The target is a lipocalin-like domain-containing protein from Algibacter: MSCSSDNDDNDKDSILLGVWQTSEVTTEATTTFTLVFGDNNTGLSIYAIETNTGEETSSLEPFNWELNGKVVTLLDTDVSGNSYEINDDGQLELTGSAGVVVLDKISNDYSDYY

The starting design is a 72-residue minibinder: NLSPEERREELQKEFEEQLRIFQEMINALKEILEENPGKLSEEEVKAIEEMIEQLMEAMLEYVKSFWKALFN

Predicted starting complex, target first:
């Protein structure tokens, strides 16, 4: 009973759909950068900060996207690093002049943000 | 001619210093509220709270700039 057919031939889209996040922790605050990939090639980029004394704020910026193989293109001129790729460890990589930023998938359920 | 690692370290150091400055300003305003219970008018409290809110918004814009600089 090895079902050899993977009936979800859009596995690349399925892997991308969800919530991906990285964070930077300082003595003053934790900041996060979150990318949400959702239905109809829509997405959200979310910038958040929580200070060590508990103040919180965030903003959402919508975007559209295209997936070609493992390469994700964001259709928003305000987002730098237009070469995003799902690596062999299942992480989303963004490459810039300050090196590689890696986002981990924290949820498959993007509906929490819609 | 900084390496990517050196550029990242410089961005992180500058980022932490700027967050510290924002936090100092916010804490100073919160201290005014905490040290003067019942001594401030409703208008004065609202003005201080709006200043804190404006500082948080400015801090968030700086956070956006930090992340965008890492990706650039």
């Amino acid at each position: 009973m090895s079902c050899s057919s993977d009936n979800d031939d859009n596995d690349k889209d399925s892997i991308l759909l969800g919530v991906w996040q990285t964070s930077e922790v300082t003595t003053e605050a934790t900041t996060t950068f979150t990318l949400v990939f959702g239905d109809n090639n829509t997405g959200l980029s979310i910038y958040a900060i929580e200070t060590n004394t508990g103040e919180e704020t965030s903003s959402l910026e919508p975007f559209n996207w295209e997936l070609n193989g493992k390469v994700v293109t964001l259709l928003d001129t305000d987002v730098s690093g237009n070469s995003y790729e799902i690596n062999d460890d299942g992480q989303l990589e963004l490459t810039g002049s300050a090196g590689v930023v890696v986002l981990d998938k924290i949820s498959n359920d993007y509906s929490d943000y819609y | 001619n900084l390496s990517p690692e050196e550029r990242r370290e410089e961005l992180q150091k500058e980022f932490e210093e700027q967050l510290r400055i924002f936090q100092e300003m916010i804490n100073a305003l919160k201290e005014i509220l905490e040290e003067n219970p019942g001594k401030l008018s409703e208008e004065e409290v609202k003005a201080i709270e709006e200043m804190i809110e404006q500082l948080m918004e400015a801090m968030l814009e700086y956070v956006k700039s930090f992340w965008k600089a890492l990706f650039n």

The site is a face of the target's β-strands, where Phe33, Tyr47, Ile49 and Val101 lie among threonines, serines and the acidic Glu24 and Glu55. Target loops carrying Glu28, Asp78, Ser97 and Ala98 border it, and the binder lays two helices against this surface.

Every structure and every verdict on binding here is computed, not measured. Each round modifies the incumbent, the best design so far, and its substitutions are carried forward only if predicted binding improves.

## Round 1: Lys68→Gln

With Lys68→Gln, the binder is predicted to hold the target about as firmly as before. Lys68, on the second helix, rests against target Tyr47, whereas glutamine only grazes that ring and target Asp78 and Ser80. Neither the lysine's charge nor its packing appears essential, and the starting design remains the incumbent.

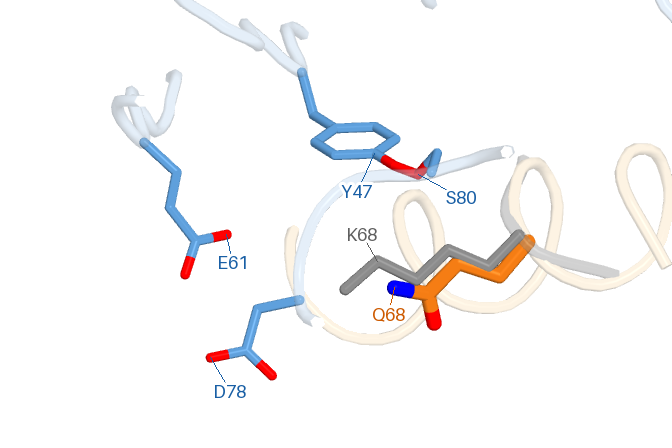
Lys68→Gln, with the old side chain in gray, the new one in orange, and target Tyr47, Glu61, Asp78 and Ser80 in blue. Each close-up shows one of several predicted models, with close polar atoms joined by dashes; the text counts only contacts that most of the models share.

## Round 2: Arg7→Pro/Phe66→Leu

The Arg7→Pro/Phe66→Leu variant is predicted to bind far less tightly than the incumbent. Arg7 on the first helix lies against target Ser97 and Ala98, and Phe66 on the second against target Glu24. Neither replacement keeps a steady contact, and binder Pro4 also leaves target Ala98. Proline may disturb the helix and leucine may lack the ring's reach, but their effects cannot be separated.

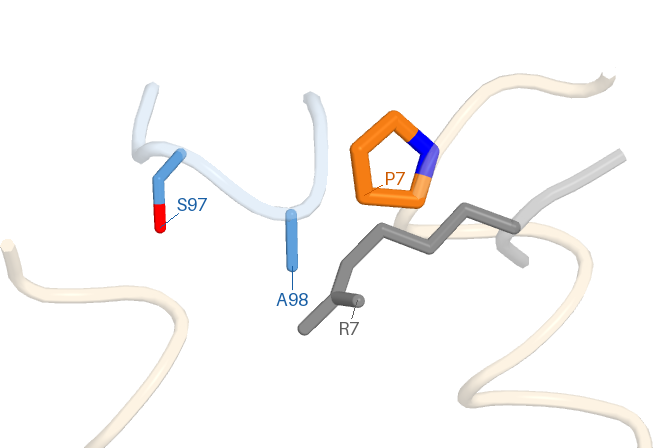
Arg7→Pro beside target Ser97 and Ala98.

## Round 3: Lys64→Leu

Where Lys64→Leu is made, computed affinity slips. Both side chains reach from the second helix to target Tyr47. Binder Lys68 loses that ring, while binder Phe71 gains it and Arg7 adds a hydrogen bond to the backbone of target Ser97. These shifts do not explain the decline, though a flexible, polar side chain may suit the surroundings better.

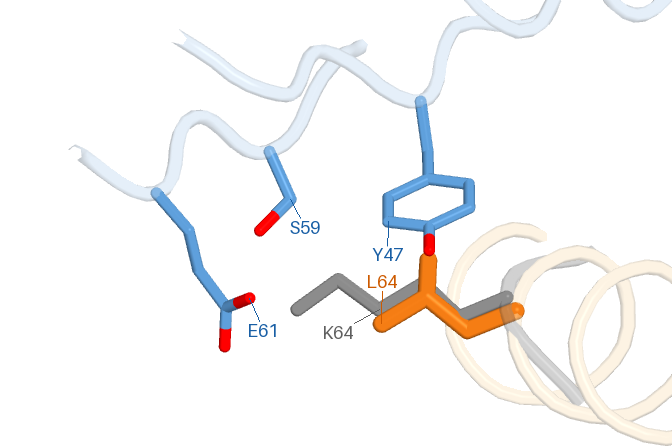
Lys64→Leu near target Tyr47, Ser59 and Glu61.

## Round 4: Arg20→Ala

With Arg20→Ala, the modelled grip on the target is about the same. Arg20 on the first helix touches target Glu28, as does alanine, and binder Lys68 again leaves target Tyr47. Despite their opposite charges, the arginine and glutamate form no salt bridge, which may be why the long side chain is dispensable.

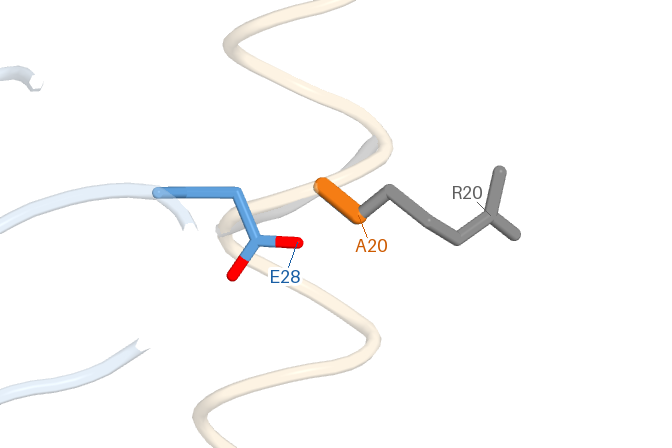
Arg20→Ala next to target Glu28.

## Round 5: Lys30→Tyr

The Lys30→Tyr variant is expected to bind about as tightly as the incumbent. Lys30, on the first helix, lies along target Glu55 and forms a salt bridge with it. Tyrosine keeps the packing and offers a hydrogen bond instead, apparently an even trade, so the starting design stays.

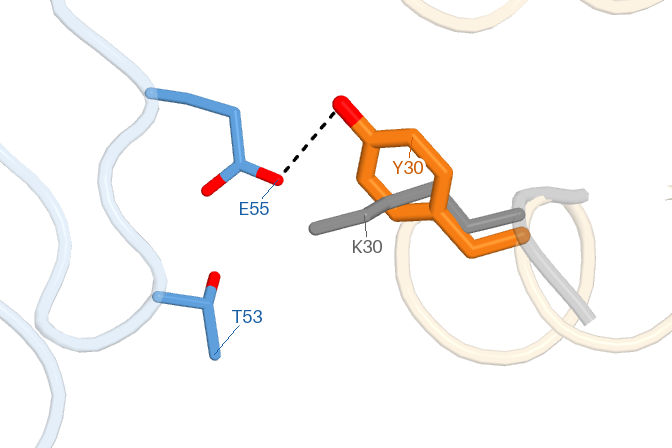
Lys30→Tyr with target Thr53 and Glu55.

## Round 6: Phe15→Leu

Where Phe15→Leu is made, predicted affinity climbs. Phe15 on the first helix contacts target Thr26 and Thr31. Leucine keeps Thr26 and meets target Glu24 in place of Thr31, while binder Lys68 comes off target Tyr47. A smaller aliphatic side chain may settle against these strands more easily than a rigid ring. This variant becomes the incumbent.

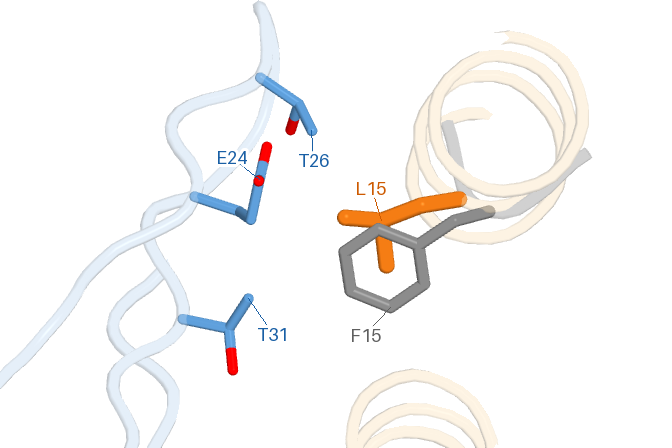
Phe15→Leu against target Glu24, Thr26 and Thr31.

## Round 7: Leu60→Tyr/Phe71→Tyr

With Leu60→Tyr/Phe71→Tyr, the binder is predicted to hold the target far less firmly. On the second helix, Tyr60 keeps leucine's contacts with target Tyr47 and Thr57 through Ser59, adding a hydrogen bond to Ser59. Tyr71 stays on target Phe33, Val79 and Leu94, loses Val101, and hydrogen-bonds to Tyr47 and, through its backbone, Asn82.

Elsewhere, binder Gln23 and Met56 lose some packing. The added bulk may unseat the helices, or a hydroxyl may be costly to bury among hydrophobic residues. New hydrogen bonds do not guarantee a better interface.

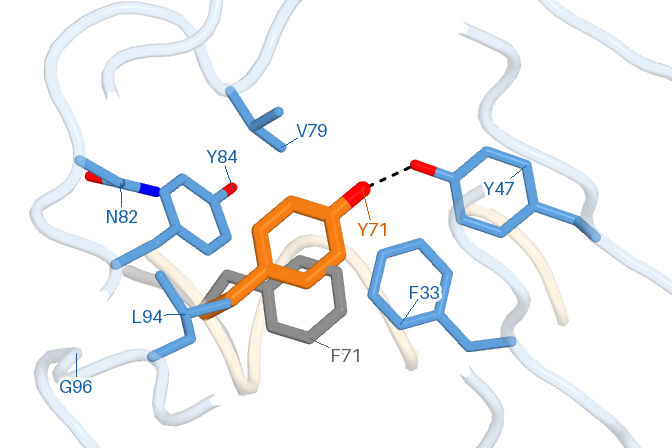
Phe71→Tyr among target Phe33, Tyr47, Val79, Asn82 and Leu94.

## Round 8: Pro4→Asp

The Pro4→Asp variant is computed to bind less tightly than the incumbent. Pro4, at the start of the first helix, rests on target Ala98. Aspartate touches both Ala98 and Gly99, but packing is lost between binder Arg7 and target Ala98, and between binder Trp67 and target Thr31. A rigid, nonpolar proline may seat this helix end better than a carboxylate does.

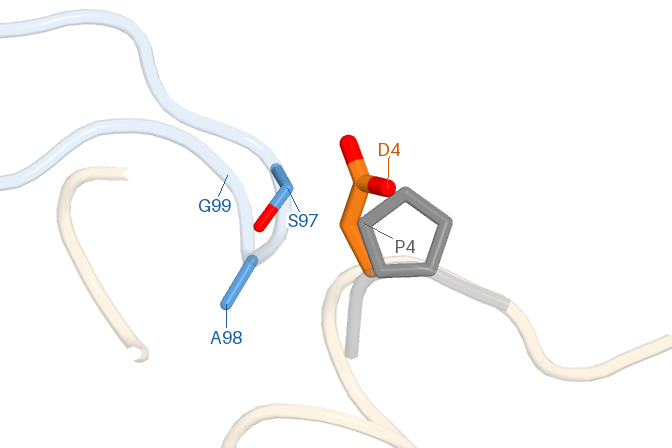
Pro4→Asp beside target Ser97, Ala98 and Gly99.

## Round 9: Lys64→Leu/Trp67→Lys

Where Lys64→Leu/Trp67→Lys is made, predicted affinity falls steeply. The variant cannot be placed on the target with confidence, so its contacts are unknown. In the incumbent, Trp67 on the second helix spans target Thr22 through Glu24, Thr31 through Phe33, and Tyr47, and hydrogen-bonds to Thr31. Lys64→Leu was a milder setback alone, in the starting design, which suggests that losing the broad indole ring does much of the damage.

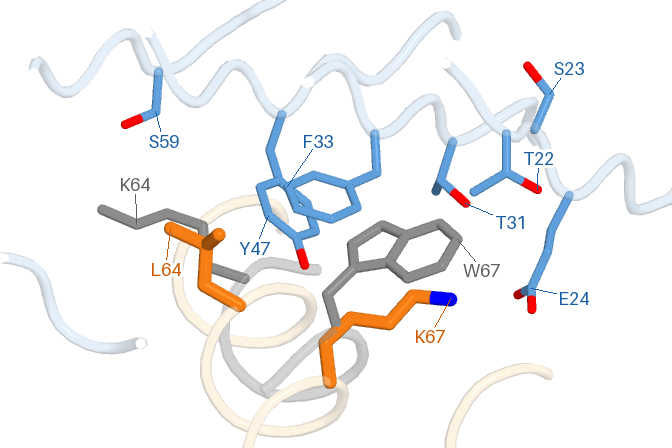
Trp67→Lys and Lys64→Leu with target Thr22, Glu24, Thr31, Phe33, Tyr47 and Ser59.

## Round 10: Leu60→Ser/Trp67→Asn

With Leu60→Ser/Trp67→Asn, the modelled hold is far weaker. Again, no reliable bound arrangement emerges. Small polar side chains probably cannot cover the strand surface that Leu60 and Trp67 occupy around target Tyr47. The result fits an anchoring role for the tryptophan, although neither substitution is tested alone.

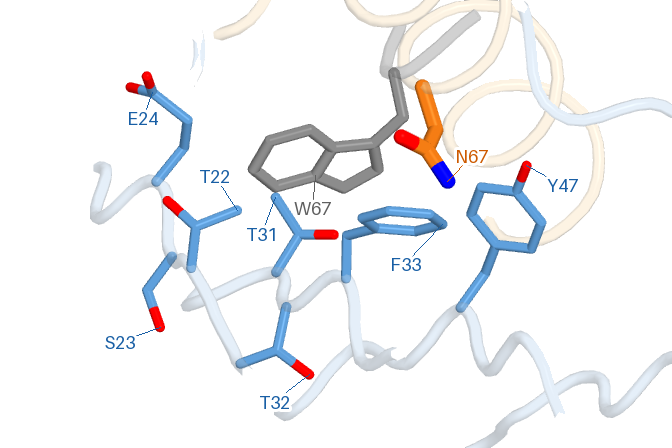
Trp67→Asn, with the variant laid onto the incumbent's pose, near target Thr22, Glu24, Thr31, Phe33 and Tyr47.

## Round 11: Gln12→Lys/Phe66→Lys

The Gln12→Lys/Phe66→Lys variant is predicted to bind far less tightly than the incumbent. Gln12 and Phe66 converge on target Glu24 from different helices, with the glutamine supplying a hydrogen bond. Lysines might seem natural partners for a glutamate, yet Lys12 only brushes it and Lys66 makes no lasting contact.

Binder Arg8 forms a salt bridge with Glu24 instead, while Pro4 and Arg7 lose contacts with the target loop at Ser97 and Ala98. Fit appears to matter more here than simply adding opposite charge.

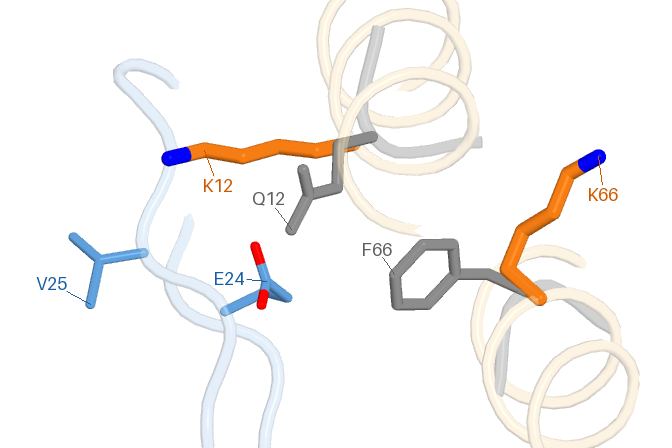
Gln12→Lys and Phe66→Lys near target Glu24 and Val25.

## Round 12: Lys68→Gln/Phe71→Leu

Where Lys68→Gln/Phe71→Leu is made, computed affinity is roughly preserved. In this incumbent, Lys68 forms a salt bridge with target Asp78, which glutamine gives up for contact with target Ser80. Leu71 retains the phenylalanine's target partners Phe33, Leu94 and Val101, exchanging Val79 for Ser80. This hydrophobic patch seems to accept an aliphatic side chain too. Neither substitution is carried forward.

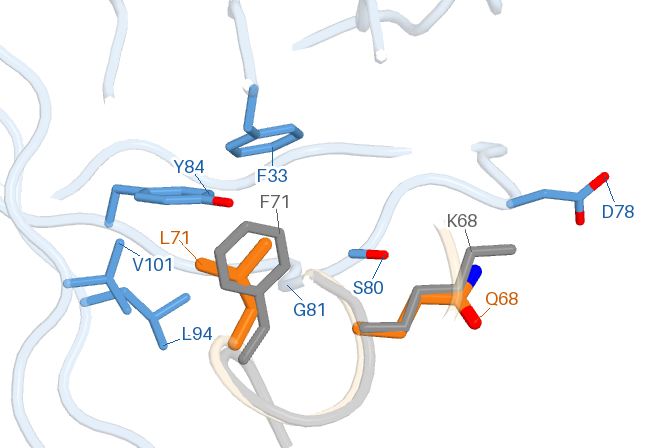
Phe71→Leu and Lys68→Gln among target Phe33, Asp78, Ser80, Leu94 and Val101.

## Round 13: Gln23→Glu/Val63→Gln

With Gln23→Glu/Val63→Gln, the binder is expected to hold the target less firmly. On the first helix, Glu23 keeps glutamine's packing and its hydrogen bond to target Thr53, but brings a negative charge close to target Glu28. On the second, Gln63 retains valine's contact with target Thr31 and adds a hydrogen bond. Charge repulsion is a plausible cause, as is the cost of burying an amide.

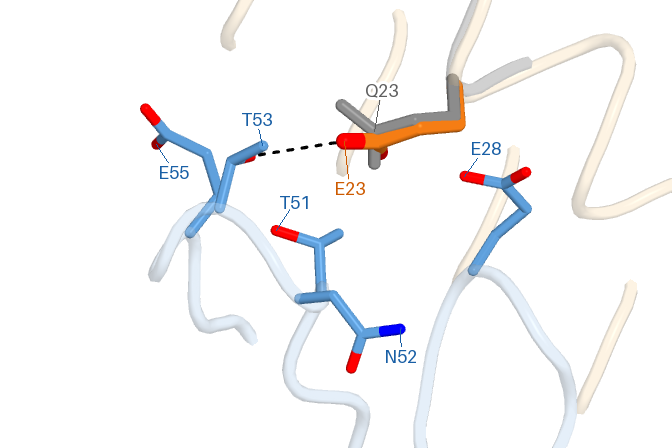
Gln23→Glu beside target Glu28, Thr51 and Thr53.

## Round 14: Arg7→Leu

The Arg7→Leu variant is predicted to bind about as tightly as the incumbent. Leucine loses arginine's hydrogen bond to target Ser97 but still lies against Ser97 and Ala98. Covering this loop, which proline fails to do in round 2, may matter more than carrying a charge.

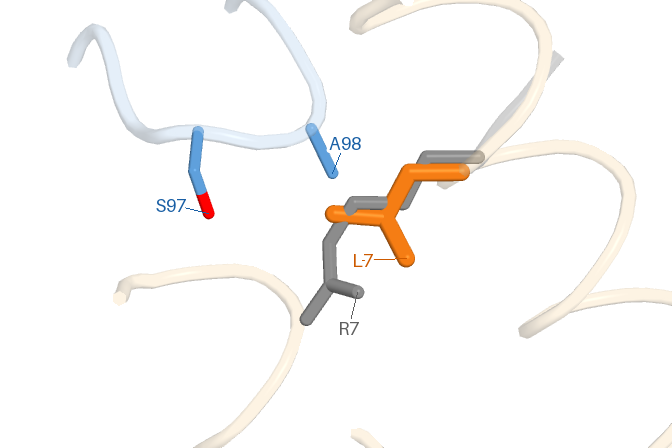
Arg7→Leu against target Ser97 and Ala98.

## Round 15: Leu11→Gln/Leu70→Phe

Where Leu11→Gln/Leu70→Phe is made, modelled affinity declines. Position 11 on the first helix hardly reaches target Ala98 with either side chain. On the second helix, Phe70 presses against target Ala98 and Val101, which leucine only skims, but binder Pro4 loses Ala98 and binder Arg7 loses target Ser97. The ring may displace those contacts, or glutamine may weaken the binder's own packing.

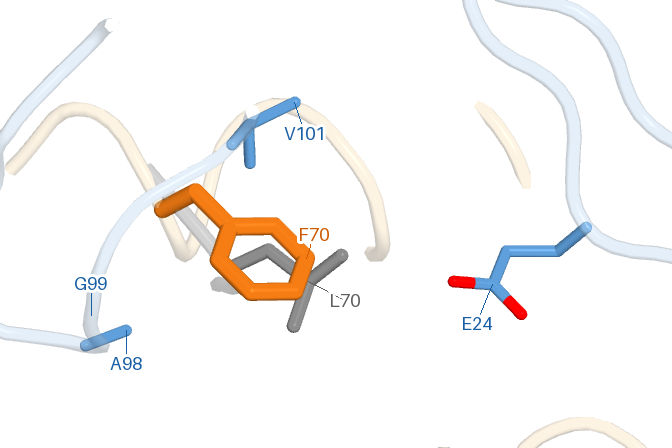
Leu70→Phe near target Glu24, Ala98, Gly99 and Val101.

## Round 16: Lys68→Arg

With Lys68→Arg, the predicted hold is essentially unchanged. Arginine stays against target Asp78 without reproducing lysine's salt bridge. Together with the glutamine variants, this suggests that the bridge adds little, as is common for charge pairs that compete with water.

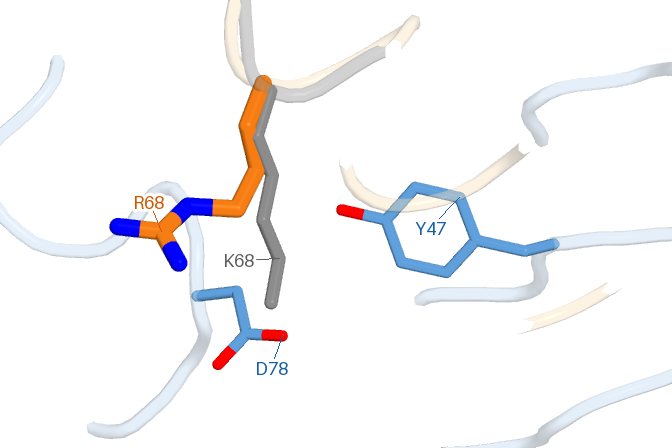
Lys68→Arg with target Tyr47 and Asp78.

## Round 17: Leu19→Met/Met25→Pro

The Leu19→Met/Met25→Pro variant is predicted to bind more tightly than the incumbent. Both positions are on the first helix. Leu19 contacts target Thr26 and Ile49, whereas Met19 contacts Thr26 and Ala29. Position 25 has no steady target contact before or after. Binder Leu15 gains target Thr31, binder Ile26 gains target Glu55, and binder Lys30 hydrogen-bonds to the backbone of target Thr53, although the bridge to target Asp78 and the contact with Val79 disappear.

Flexible methionine may fit better, or proline, usually disruptive within a helix, may adjust its path. Neither can take the credit alone, and both pass into the new incumbent.

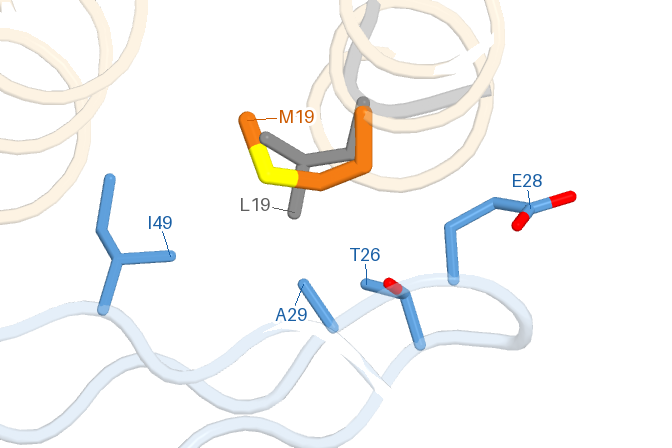
Leu19→Met among target Thr26, Glu28, Ala29 and Ile49.

## Round 18: Gln23→Met/Lys68→Gln

Where Gln23→Met/Lys68→Gln is made, computed affinity stays about level. Met23 keeps glutamine's contacts with target Glu28 and Thr51 but loses the hydrogen bond to Thr53. Gln68 meets target Val79, whereas lysine makes only glancing contacts nearby, and binder Ile26 and Met59 lose some packing. The hydrogen bond seems dispensable unless the changes offset each other, and the incumbent stays.

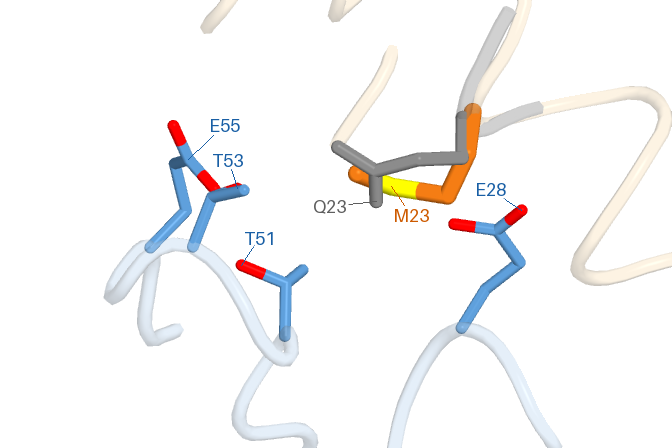
Gln23→Met beside target Glu28, Thr51, Thr53 and Glu55.

## The resulting design

The best design carries Phe15→Leu/Leu19→Met/Met25→Pro. It has a confidently modelled interface and is predicted to bind far more tightly than the starting design.

Its sequence is: NLSPEERREELQKELEEQMRIFQEPINALKEILEENPGKLSEEEVKAIEEMIEQLMEAMLEYVKSFWKALFN

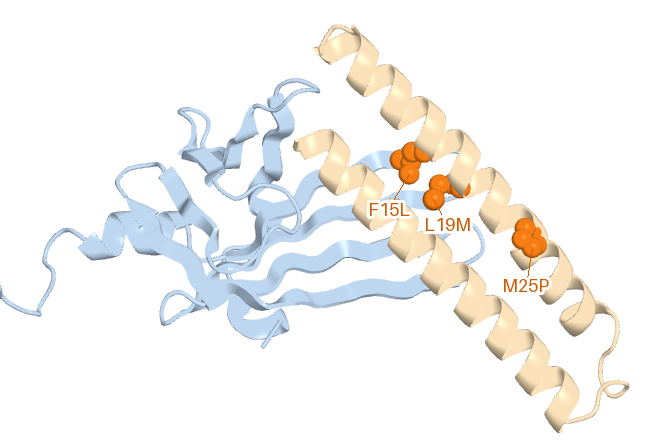
The whole final complex, with the target in pale blue, the binder in pale orange, and side chains that differ from the start as orange spheres.

## What this target wants

The predictions favor a hydrophobic face on the binder's second helix. Trp67 spans the strands around target Thr31, Phe33 and Tyr47, with binder Met56, Met59, Leu60 and Val63 alongside and Phe66 against target Glu24. Binder position 71 suits phenylalanine or leucine against target Phe33, Leu94 and Val101. This picture rests on contacts and paired substitutions, so individual contributions remain uncertain.

On the first helix, the predictions favor leucine over phenylalanine at position 15, near target Thr26, and Met19 together with Pro25. They also favor keeping Pro4, an arginine or leucine at position 7 to cover target Ser97 and Ala98, and probably Gln12 facing target Glu24. Binder positions 20, 30 and 68 tolerate the replacements tried, and position 23 appears to accept neutral glutamine or methionine.

The predictions argue against aspartate at binder position 4 and leucine at 64. With less certainty about each substitution, they also disfavor polar or charged replacements in the hydrophobic face, paired tyrosines at 60 and 71, and an acid beside target Glu28. Throughout, well-fitted packing along both helices appears to count for more than an extra hydrogen bond or salt bridge.